The target is a cysteine-rich CPCC domain-containing protein from Eubacteriales, and the sequence used here may be just one domain of it. Its binding site consists mostly of loops, rich in aspartate and asparagine, bordered by hydrophobic side chains from helices and a tryptophan from a strand.

Target sequence: MVDTGCRCEKPTKLLRMEADFSADPIWCDICNFNLDLPKLPLSFELKNELMKWILEYGKWLDLNTDKLVNRAFELQREHNEWGFRLFLKVESELGNQYCIRFSPSTSVETYIQRDLF

The starting design was a 94-residue minibinder: GYPLSLPRMARRFISNVEGLALRYLDGEIDEAELREATDARRRILGETPLTEENRRQFLEIVREVKEERIRRDPRLREIFSEVERDLVDDFLNR

Co-folded model of the target and the binder:
């Protein structure tokens, strides 16, 4: 098993694909450490697609005002649907070496809750 | 005030750099690997559309978060200072 670079006592087999600000798309699902995408056993083409995907994270939010943009739920859903299609490719390329899950973004819901105050 | 998204981004960025720095300090990666990985995170961050005012505020928050982490682990100072200088250059020279 290739060392994924997490901080667990043993190399993890449990991964999560999730988008977030300033982060690579793959995480250790145990210790939540953000794994180094270039070191993962994925094709160069898939790594590039993942980078495009994470660069679009958060487009439903105006970062200068903390306000949701028009059609924020649709934008988040579209980003999650695109992410799931990429996730299937990631799962296929990782094979039996890892157990990976897709964690869709729920940030729109979070900002709505905060706006109630 | 500034948007609450700015501290979230700053904390995420510094936490990711901290993880890479600890791997470097433990000998798991070398200096070139550390630089390549931190450069990648800076490039992701540099694509964020912020106003000039919010870019300045973001850099101030990064400095504050950085100093908080350095107080807990002084070994991080040189690495974080270099990353901060590079980030300042990215934001001011774009």
């Amino acid at each position: 098993m290739v060392d994924t670079g997490c901080r667990c006592e043993k190399p993890t087999k449990l991964l999560r694909m999730e988008a977030d600000f300033s982060a690579d798309p793959i995480w250790c699902d145990i210790c939540n450490f953000n794994l180094d995408l270039p070191k993962l056993p994925l094709s160069f083409e898939l790594k590039n697609e993942l980078m495009k995907w994470i660069l679009e994270y958060g487009k439903w939010l105006d970062l200068n005002t903390d306000k949701l943009v028009n059609r924020a739920f649709e934008l988040q859903r579209e980003h999650n649907e695109w992410g799931f299609r990429l996730f299937l490719k990631v799962e296929s390329e990782l094979g039996n070496q890892y157990c990976i899950r897709f964690s869709p973004s729920t940030s729109v819901e979070t900002y709505i809750q905060r706006d109630l105050f | 005030g500034y948007p609450l998204s700015l501290p979230r981004m700053a904390r995420r960025f510094i936490s990711n750099v901290e993880g890479l720095a600890l791997r470097y300090l433990d000998g798991e990666i070398d200096e070139a690997e550390l630089r390549e990985a931190t450069d990648a995170r800076r490039r992701i961050l540099g694509e964020t559309p912020l106003t000039e005012e919010n870019r300045r505020q973001f850099l101030e928050i990064v400095r504050e978060v950085k100093e908080e982490r350095i107080r807990r682990d002084p070994r991080l100072r040189e690495i974080f200072s270099e990353v901060e200088r590079d980030l300042v250059d990215d934001f001011l020279n774009r």

All structures and binding outcomes described here came from computation, and none was measured. In each round, a script mutated the incumbent, meaning the best binder so far, and the variant was compared with it.

At the start, the binder's first helix ran from target Asp66, past target Phe21 and Trp27, to target Arg7. Its second helix met target Asp24, Asp36 and a hydrophobic patch formed by Met51, Ile54 and Leu55. The following loop and third helix lay against target Leu63 and Asn64.

Round 1 tried Arg8Glu + Leu50Glu, and predicted binding was far weaker. Arg8, in the first helix, had no steady partner, while Leu50, in the loop, had rested against target Leu63. The variant could not be placed reliably on the target. Putting a carboxylate beside a leucine may have been costly, but the charge reversal at position 8 could also have been responsible.

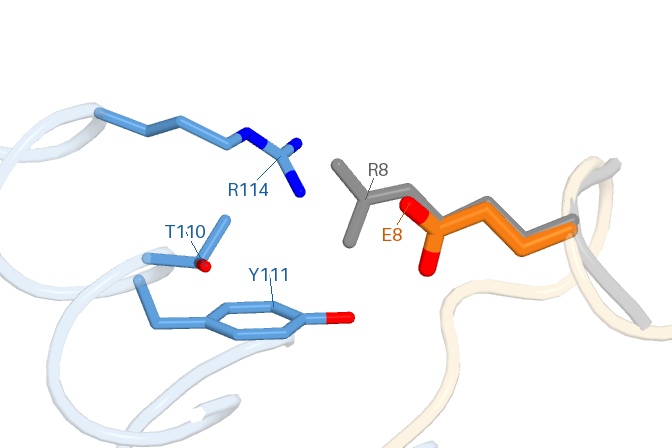
Arg8Glu, laid onto the earlier pose near target Thr110, Tyr111 and Arg114, with the old side chain gray, the new one orange and target residues blue. Only one of the repeated predictions is pictured each time, with dashes for its possible hydrogen bonds; the description keeps to bonds found in a majority of the models.

In round 2, Phe13Leu + Leu45Glu was predicted to destabilize the complex greatly. The original side chains, from the first and second helices, had both leaned on target Ser22, and no dependable pose remained. A smaller hydrophobe and a new charge may have spoiled the close fit around that loop, though their effects could not be separated.

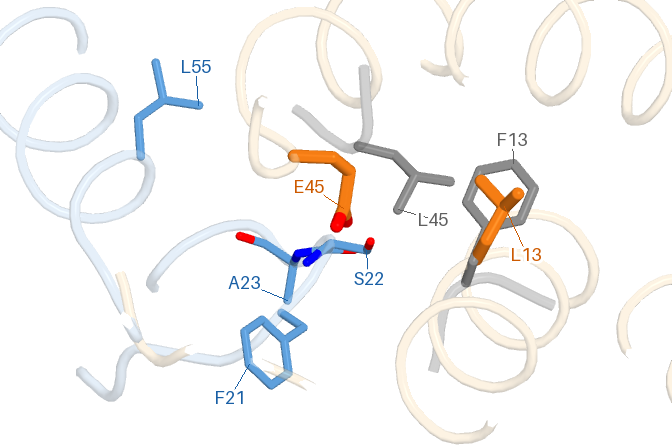
Phe13Leu + Leu45Glu, overlaid on the earlier pose beside target Phe21, Ser22, Ala23 and Leu55.

Round 3 made Arg8Gly alone, with a strongly negative predicted effect. The binding arrangement became uncertain even though the arginine had held no lasting contact, so the contacts did not explain the result. Glycine tends to loosen helices, but that was only a possible contribution here.

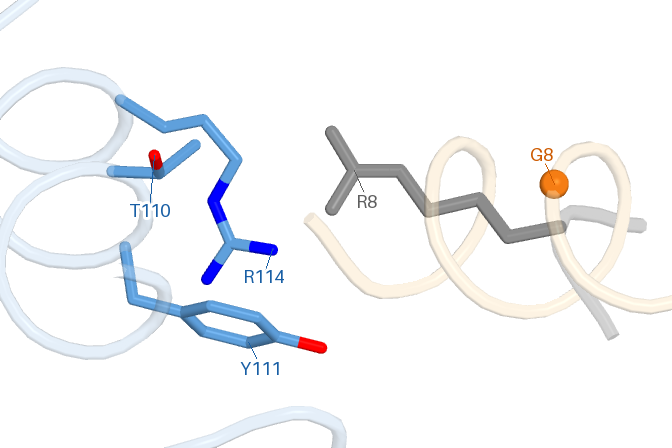
Arg8Gly with target Thr110, Tyr111 and Arg114.

Ser5Ala + Arg8Leu, in round 4, left predicted binding about the same and was not kept. Alanine retained the backbone hydrogen bond to target Asp66 but lost the serine's other hydrogen bonds to target Asp66 and Tyr111. Leu8 only grazed that tyrosine. Elsewhere, binder Pro3 settled against target Asp66, and binder Glu28 lost its salt bridge to target Arg7. In this pairing, neither the serine hydroxyl nor the arginine's charge appeared essential.

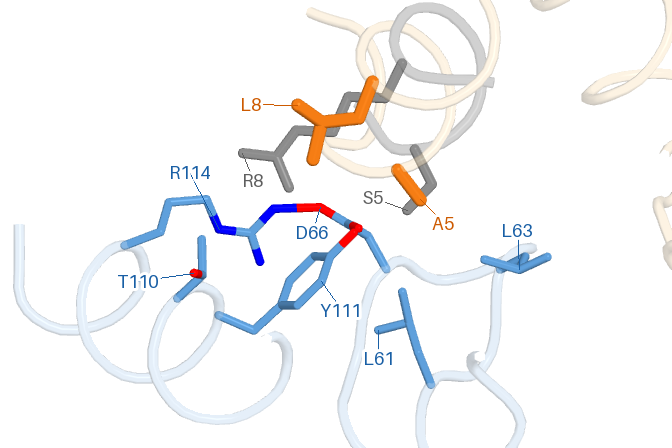
Ser5Ala + Arg8Leu among target Leu63, Asp66, Tyr111 and Arg114.

With Arg8Gln in round 5, the binder was much less likely to bind, by the model. No trustworthy pose emerged, and again there was no steady arginine contact whose loss could account for it. Glutamine is comfortable in helices and uncharged leucine had been tolerated, so neither helix breaking nor loss of charge explained the whole series.

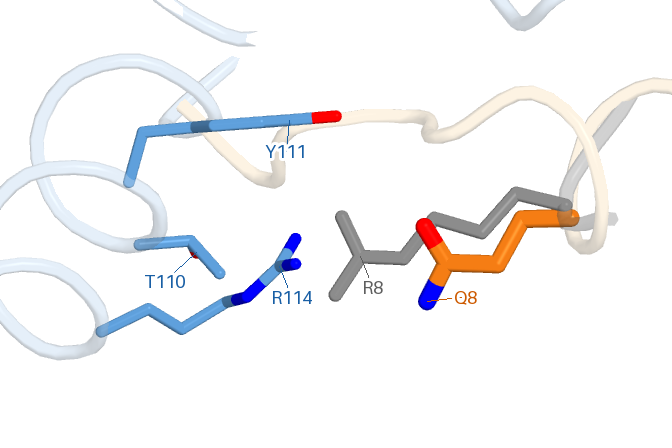
Arg8Gln, placed on the earlier pose near target Thr110, Tyr111 and Arg114.

Round 6 combined Leu4Val + Arg8Phe, and predicted binding became far weaker. Leu4, at the start of the first helix, had hydrogen-bonded to target Asp66 through its backbone, and the variant's placement was unreliable. Valine branches close to the backbone and might have disturbed that geometry, or the bulky ring at position 8 might have fitted poorly.

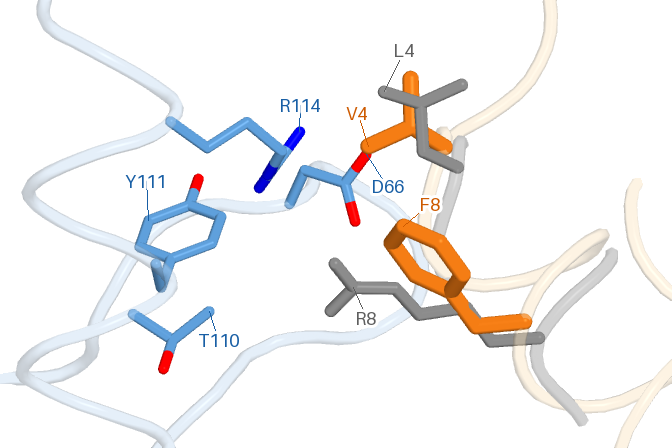
Leu4Val + Arg8Phe with target Asp66, Thr110, Tyr111 and Arg114.

Arg41Glu, in round 7, was predicted to destabilize the complex severely. From the second helix, Arg41 had formed salt bridges with target Asp24 and Asp36 and a hydrogen bond with target Asn34. The variant had no well-defined pose. Arginine's long, positively charged side chain suits such an acidic cluster, whereas glutamate would be expected to forfeit the salt bridges and repel both aspartates.

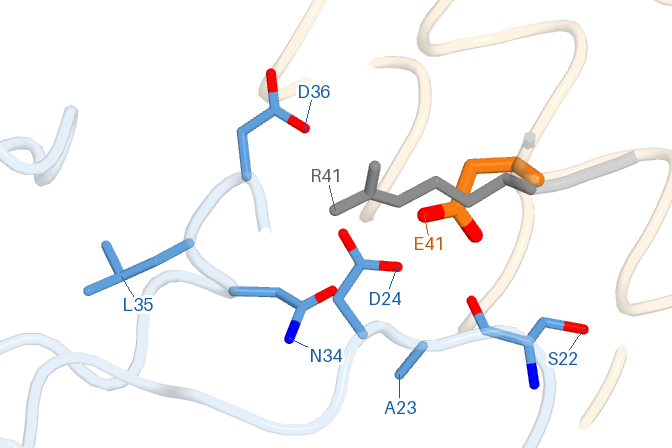
Arg41Glu, superposed on the earlier pose by target Asp24, Asn34 and Asp36.

For Arg41Met + Asn54Asp in round 8, the predicted effect was also strongly negative, and the complex could not be modelled with confidence. Methionine offered length without the charge that had paired with the target's aspartates. In the third helix, Asn54 had hydrogen-bonded to target Asn64, including its backbone, and aspartate lacks the amide's ability to donate such bonds. Either loss could have mattered.

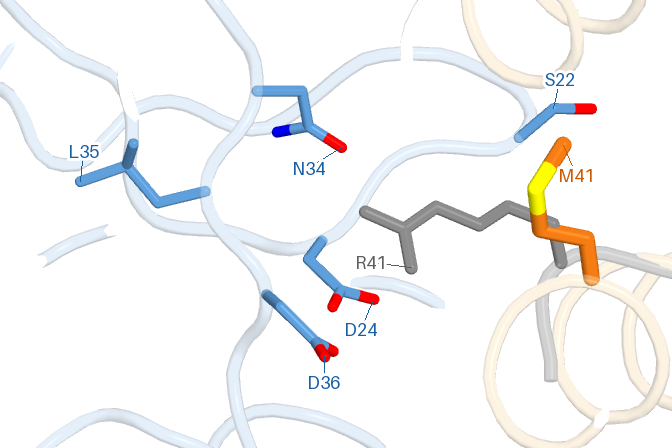
Arg41Met, set on the earlier pose near target Asp24, Asn34 and Asp36.

Round 9 introduced Leu4Gln + Leu45Met, which left predicted binding essentially unchanged, so the incumbent stayed. Gln4 kept the backbone hydrogen bond to target Asp66, a bond that needs no particular side chain. Met45, hydrophobic and similar in size to leucine, still lay against target Ser22. Farther off, binder Glu33 gained packing with target Lys39, while binder Arg23 slipped off target Phe33.

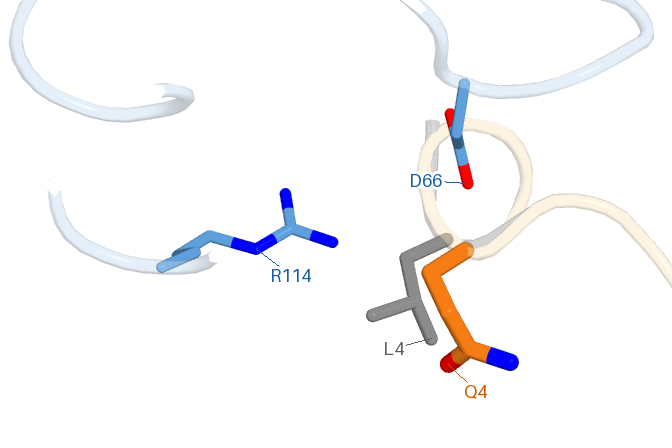
Leu4Gln beside target Asp66 and Arg114.

In round 10, Arg23Glu + Arg41Glu made the design far less likely to bind, by the model. Arg23, in the first helix, had touched target Gly5 and Phe33 while sitting near the like charge of target Lys39. Glutamate might have eased that repulsion, but no credible pose survived. Since Arg41Glu had been very damaging alone, this round said little about position 23.

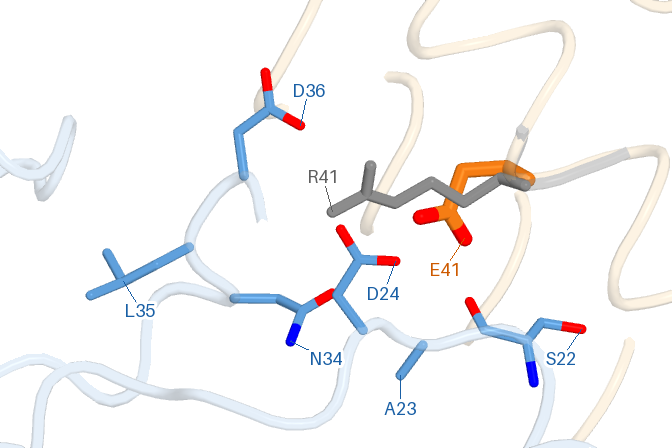
Arg41Glu, laid over the earlier pose with target Asp24, Asn34 and Asp36.

Round 11 tried Glu47His, and predicted binding was far stronger. This position in the second helix lay against target Leu55 both before and after. A mostly neutral ring plausibly suited the edge of the hydrophobic patch better than a carboxylate, which prefers to stay hydrated. The contacts did not explain the size of the gain, as the only other change was the loss of binder Glu28's salt bridge to target Arg7. This variant became the incumbent, carrying His47 forward.

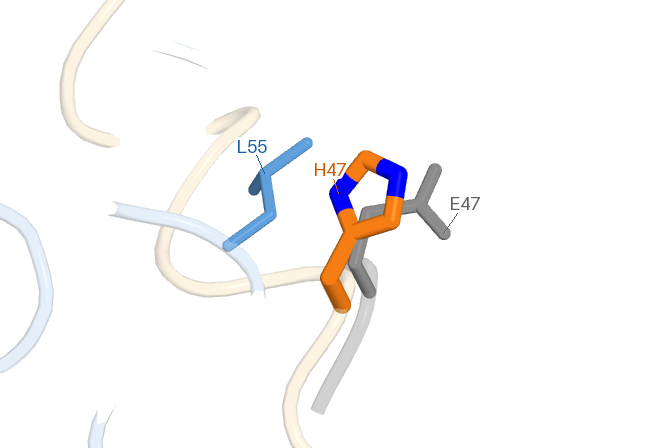
Glu47His next to target Leu55.

Asp26Glu + Leu50Arg, in round 12, had a large negative predicted effect, leaving the binder without a reliable position. Asp26, in the first helix, had made a salt bridge with target Arg7, and Leu50 by now only brushed target Leu63 and Asn64. Lengthening the acid may have upset its pairing. Alternatively, position 50 may dislike charge, as round 1 also hinted, although neither round changed it alone.

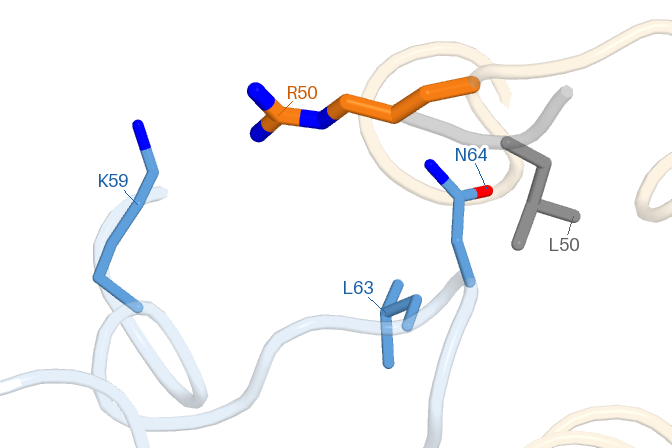
Leu50Arg near target Lys59, Leu63 and Asn64.

Round 13 made Met9Phe, which was predicted to destabilize the complex greatly. Met9 had reached from the first helix to target Phe21 and Leu63, and the variant yielded no convincing pose. Both side chains are hydrophobic, so shape was the likelier problem: methionine can bend to fit its neighbors, while phenylalanine needs room for a rigid ring.

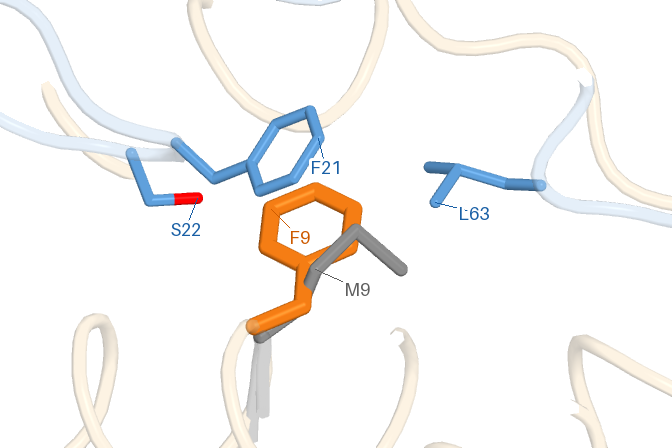
Met9Phe with target Phe21, Ser22 and Leu63.

Under Leu22Gln + Arg41Asn in round 14, predicted binding was much weaker and the pose was again in doubt. Leu22, in the first helix, had rested on target Arg7. Besides its salt bridges, Arg41 had been hydrogen-bonding to the backbone of target Asn34 and Leu35. Asparagine is probably too short to span that network and has no charge to offer, although the more polar residue at position 22 may have shared the blame.

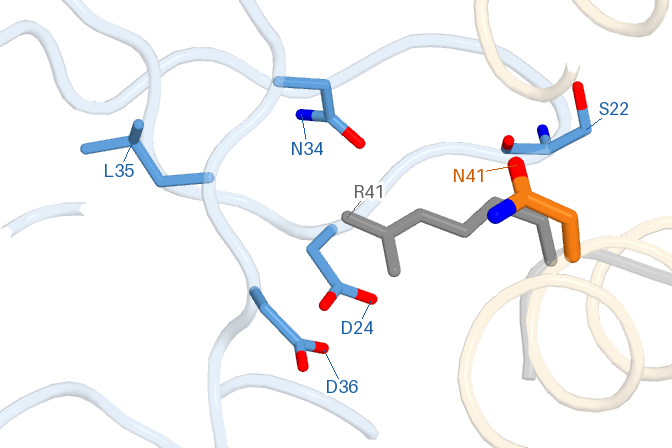
Arg41Asn, overlaid on the earlier pose by target Asp24, Asn34, Leu35 and Asp36.

Round 15 paired Asn16Met + Ala37Glu, and the model found the variant far less likely to bind, with no secure placement. Asn16, in the first helix, had hydrogen-bonded to the backbone of target Ser22 and touched target Asn34. Ala37, in the second, had just reached target Asp36. A glutamate there could have been repelled by that aspartate, but a poorly fitting methionine could not be excluded.

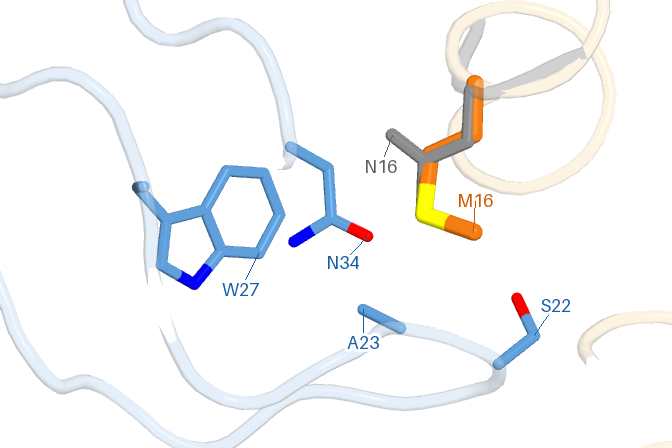
Asn16Met, placed on the earlier pose among target Ser22, Ala23, Trp27 and Asn34.

In round 16, Gly19Asp + Ile44Leu was predicted to stabilize the complex. Gly19, in the first helix, had hardly met target Arg7 and Phe33, whereas Asp19 packed against both. Its charge may have complemented the arginine, though no salt bridge appeared. Leu44 kept the isoleucine's contacts with target Ser22, Ala23, Met51 and Ile54 and also reached target Leu55.

Elsewhere, binder Arg41 gained a backbone hydrogen bond with target Ser22, and binder Thr51 gained a hydrogen bond to target Asn64. Binder Asn16 lost its bond to the backbone of target Ser22. Fuller packing and better helix-forming residues may both have helped, but neither mutation was tested alone. Both passed into the new incumbent.

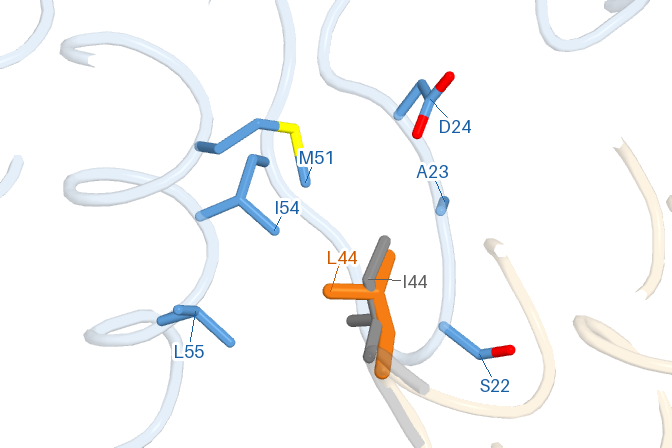
Ile44Leu among target Ser22, Ala23, Met51, Ile54 and Leu55.

Round 17 tested Phe13Ala, and predicted binding was weaker. The phenylalanine ring had covered target Ser22, which the alanine methyl scarcely reached. Binder Asn16 recovered its hydrogen bond to that serine's backbone, but this did not make up the difference. Together with round 2, the result suggested that position 13 benefits from a large side chain, and Phe13 stayed.

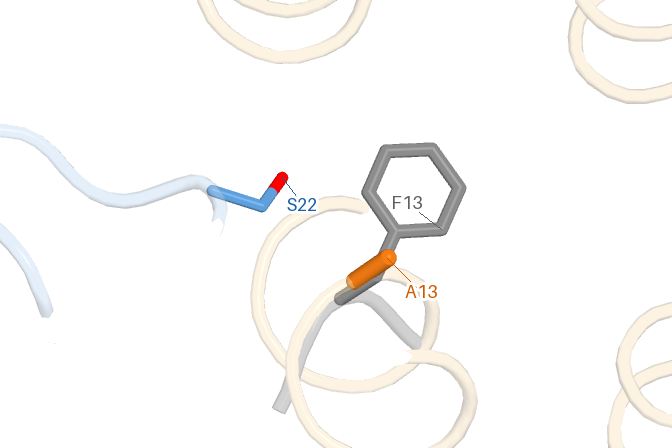
Phe13Ala beside target Ser22.

Thr51Asn, in round 18, had a roughly neutral predicted effect and was not adopted. This loop residue kept its packing and backbone hydrogen bond with target Asn64, while the threonine's additional hydrogen bond disappeared. The backbone interaction therefore seemed to matter more than the choice between these small polar side chains.

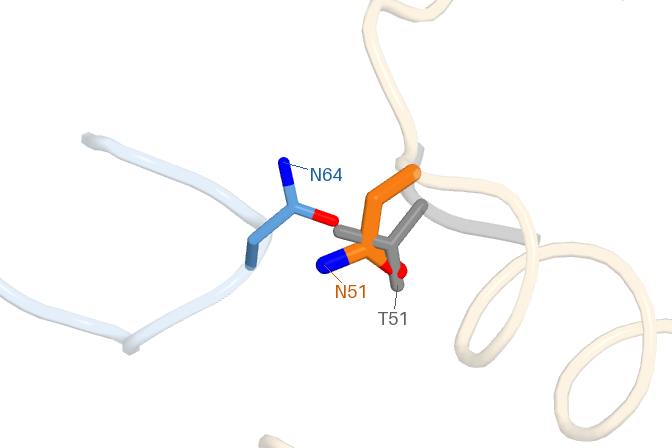
Thr51Asn next to target Asn64.

Round 19 brought Asn16Ile + Leu20Ile, and the predicted effect was positive. Asn16 had by then been touching only target Asn34, while Ile16 also reached target Ala23 and Trp27. Position 20, in the same helix, merely skimmed target Phe33 before and after. The gain came despite binder Arg8 losing contacts it had acquired with target Phe21 and Tyr57, and binder Arg41 losing its backbone hydrogen bond with target Ser22.

New hydrophobic packing at position 16 was the more plausible cause, though it was not isolated. The methionine tried there in round 15 had come with a different partner mutation and an earlier incumbent, so it offered no clean comparison. Both isoleucines were kept.

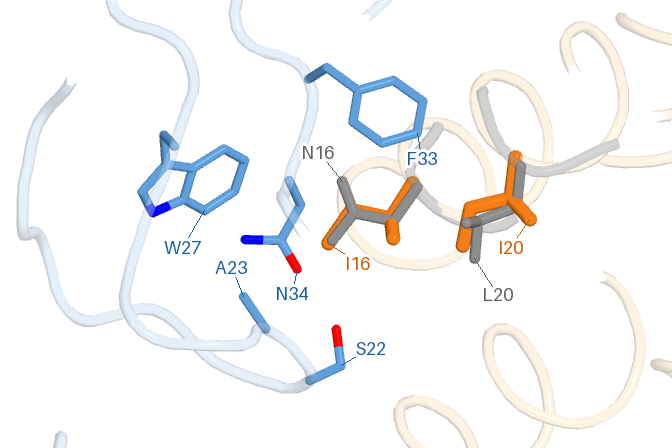
Asn16Ile + Leu20Ile with target Ala23, Trp27, Phe33 and Asn34.

That variant was the best overall, differing from the start by Asn16Ile + Gly19Asp + Leu20Ile + Ile44Leu + Glu47His. Its predicted binding was far stronger than the starting design's, and its interface was modelled with confidence.

Final sequence: GYPLSLPRMARRFISIVEDIALRYLDGEIDEAELREATDARRRLLGHTPLTEENRRQFLEIVREVKEERIRRDPRLREIFSEVERDLVDDFLNR

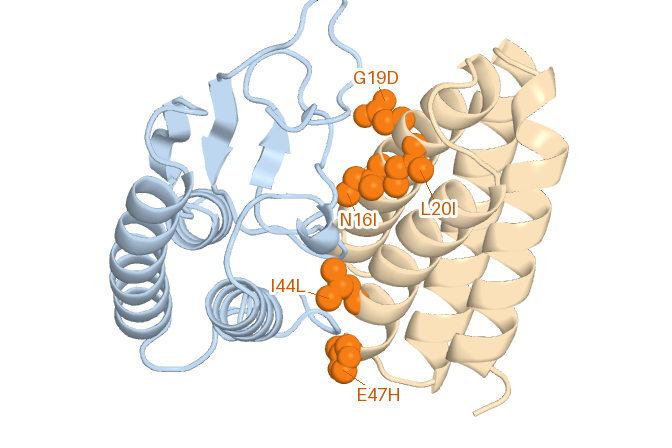
The whole final complex, with the target pale blue, the binder pale orange and the side chains that differ from the start as orange spheres.

For this target, the predictions favored a long, positive side chain at binder position 41, where arginine engaged target Asp24, Asp36 and Asn34. Around it they favored well-fitted nonpolar packing: flexible Met9 against target Phe21 and Leu63, large Phe13 and a leucine or methionine at 45 over target Ser22, Ile16 by target Trp27, and Leu44 on target Met51 and Ile54. Histidine was much preferred to glutamate at 47, beside target Leu55. Asp19 against target Arg7 and Phe33 was also part of a favored pair, with the same uncertainty about individual credit as Ile16 and Leu44.

Backbone hydrogen bonds held one end of the modelled interface, from binder positions 4 and 5 to target Asp66 and from 49 and 51 to target Asn64, and some side-chain variation was tolerated at 4, 5 and 51. Salt bridges from binder Arg12 to target Asp20 and from binder Glu33 to target Lys39 persisted but were never tested. The predictions argued against replacing Arg41, putting a rigid ring at 9, shrinking 13, or placing glycine or glutamine at 8, despite that position's lack of steady contacts. On the less certain evidence of paired mutations, they also discouraged glutamate at 37 or 45 and a charge of either sign at 50.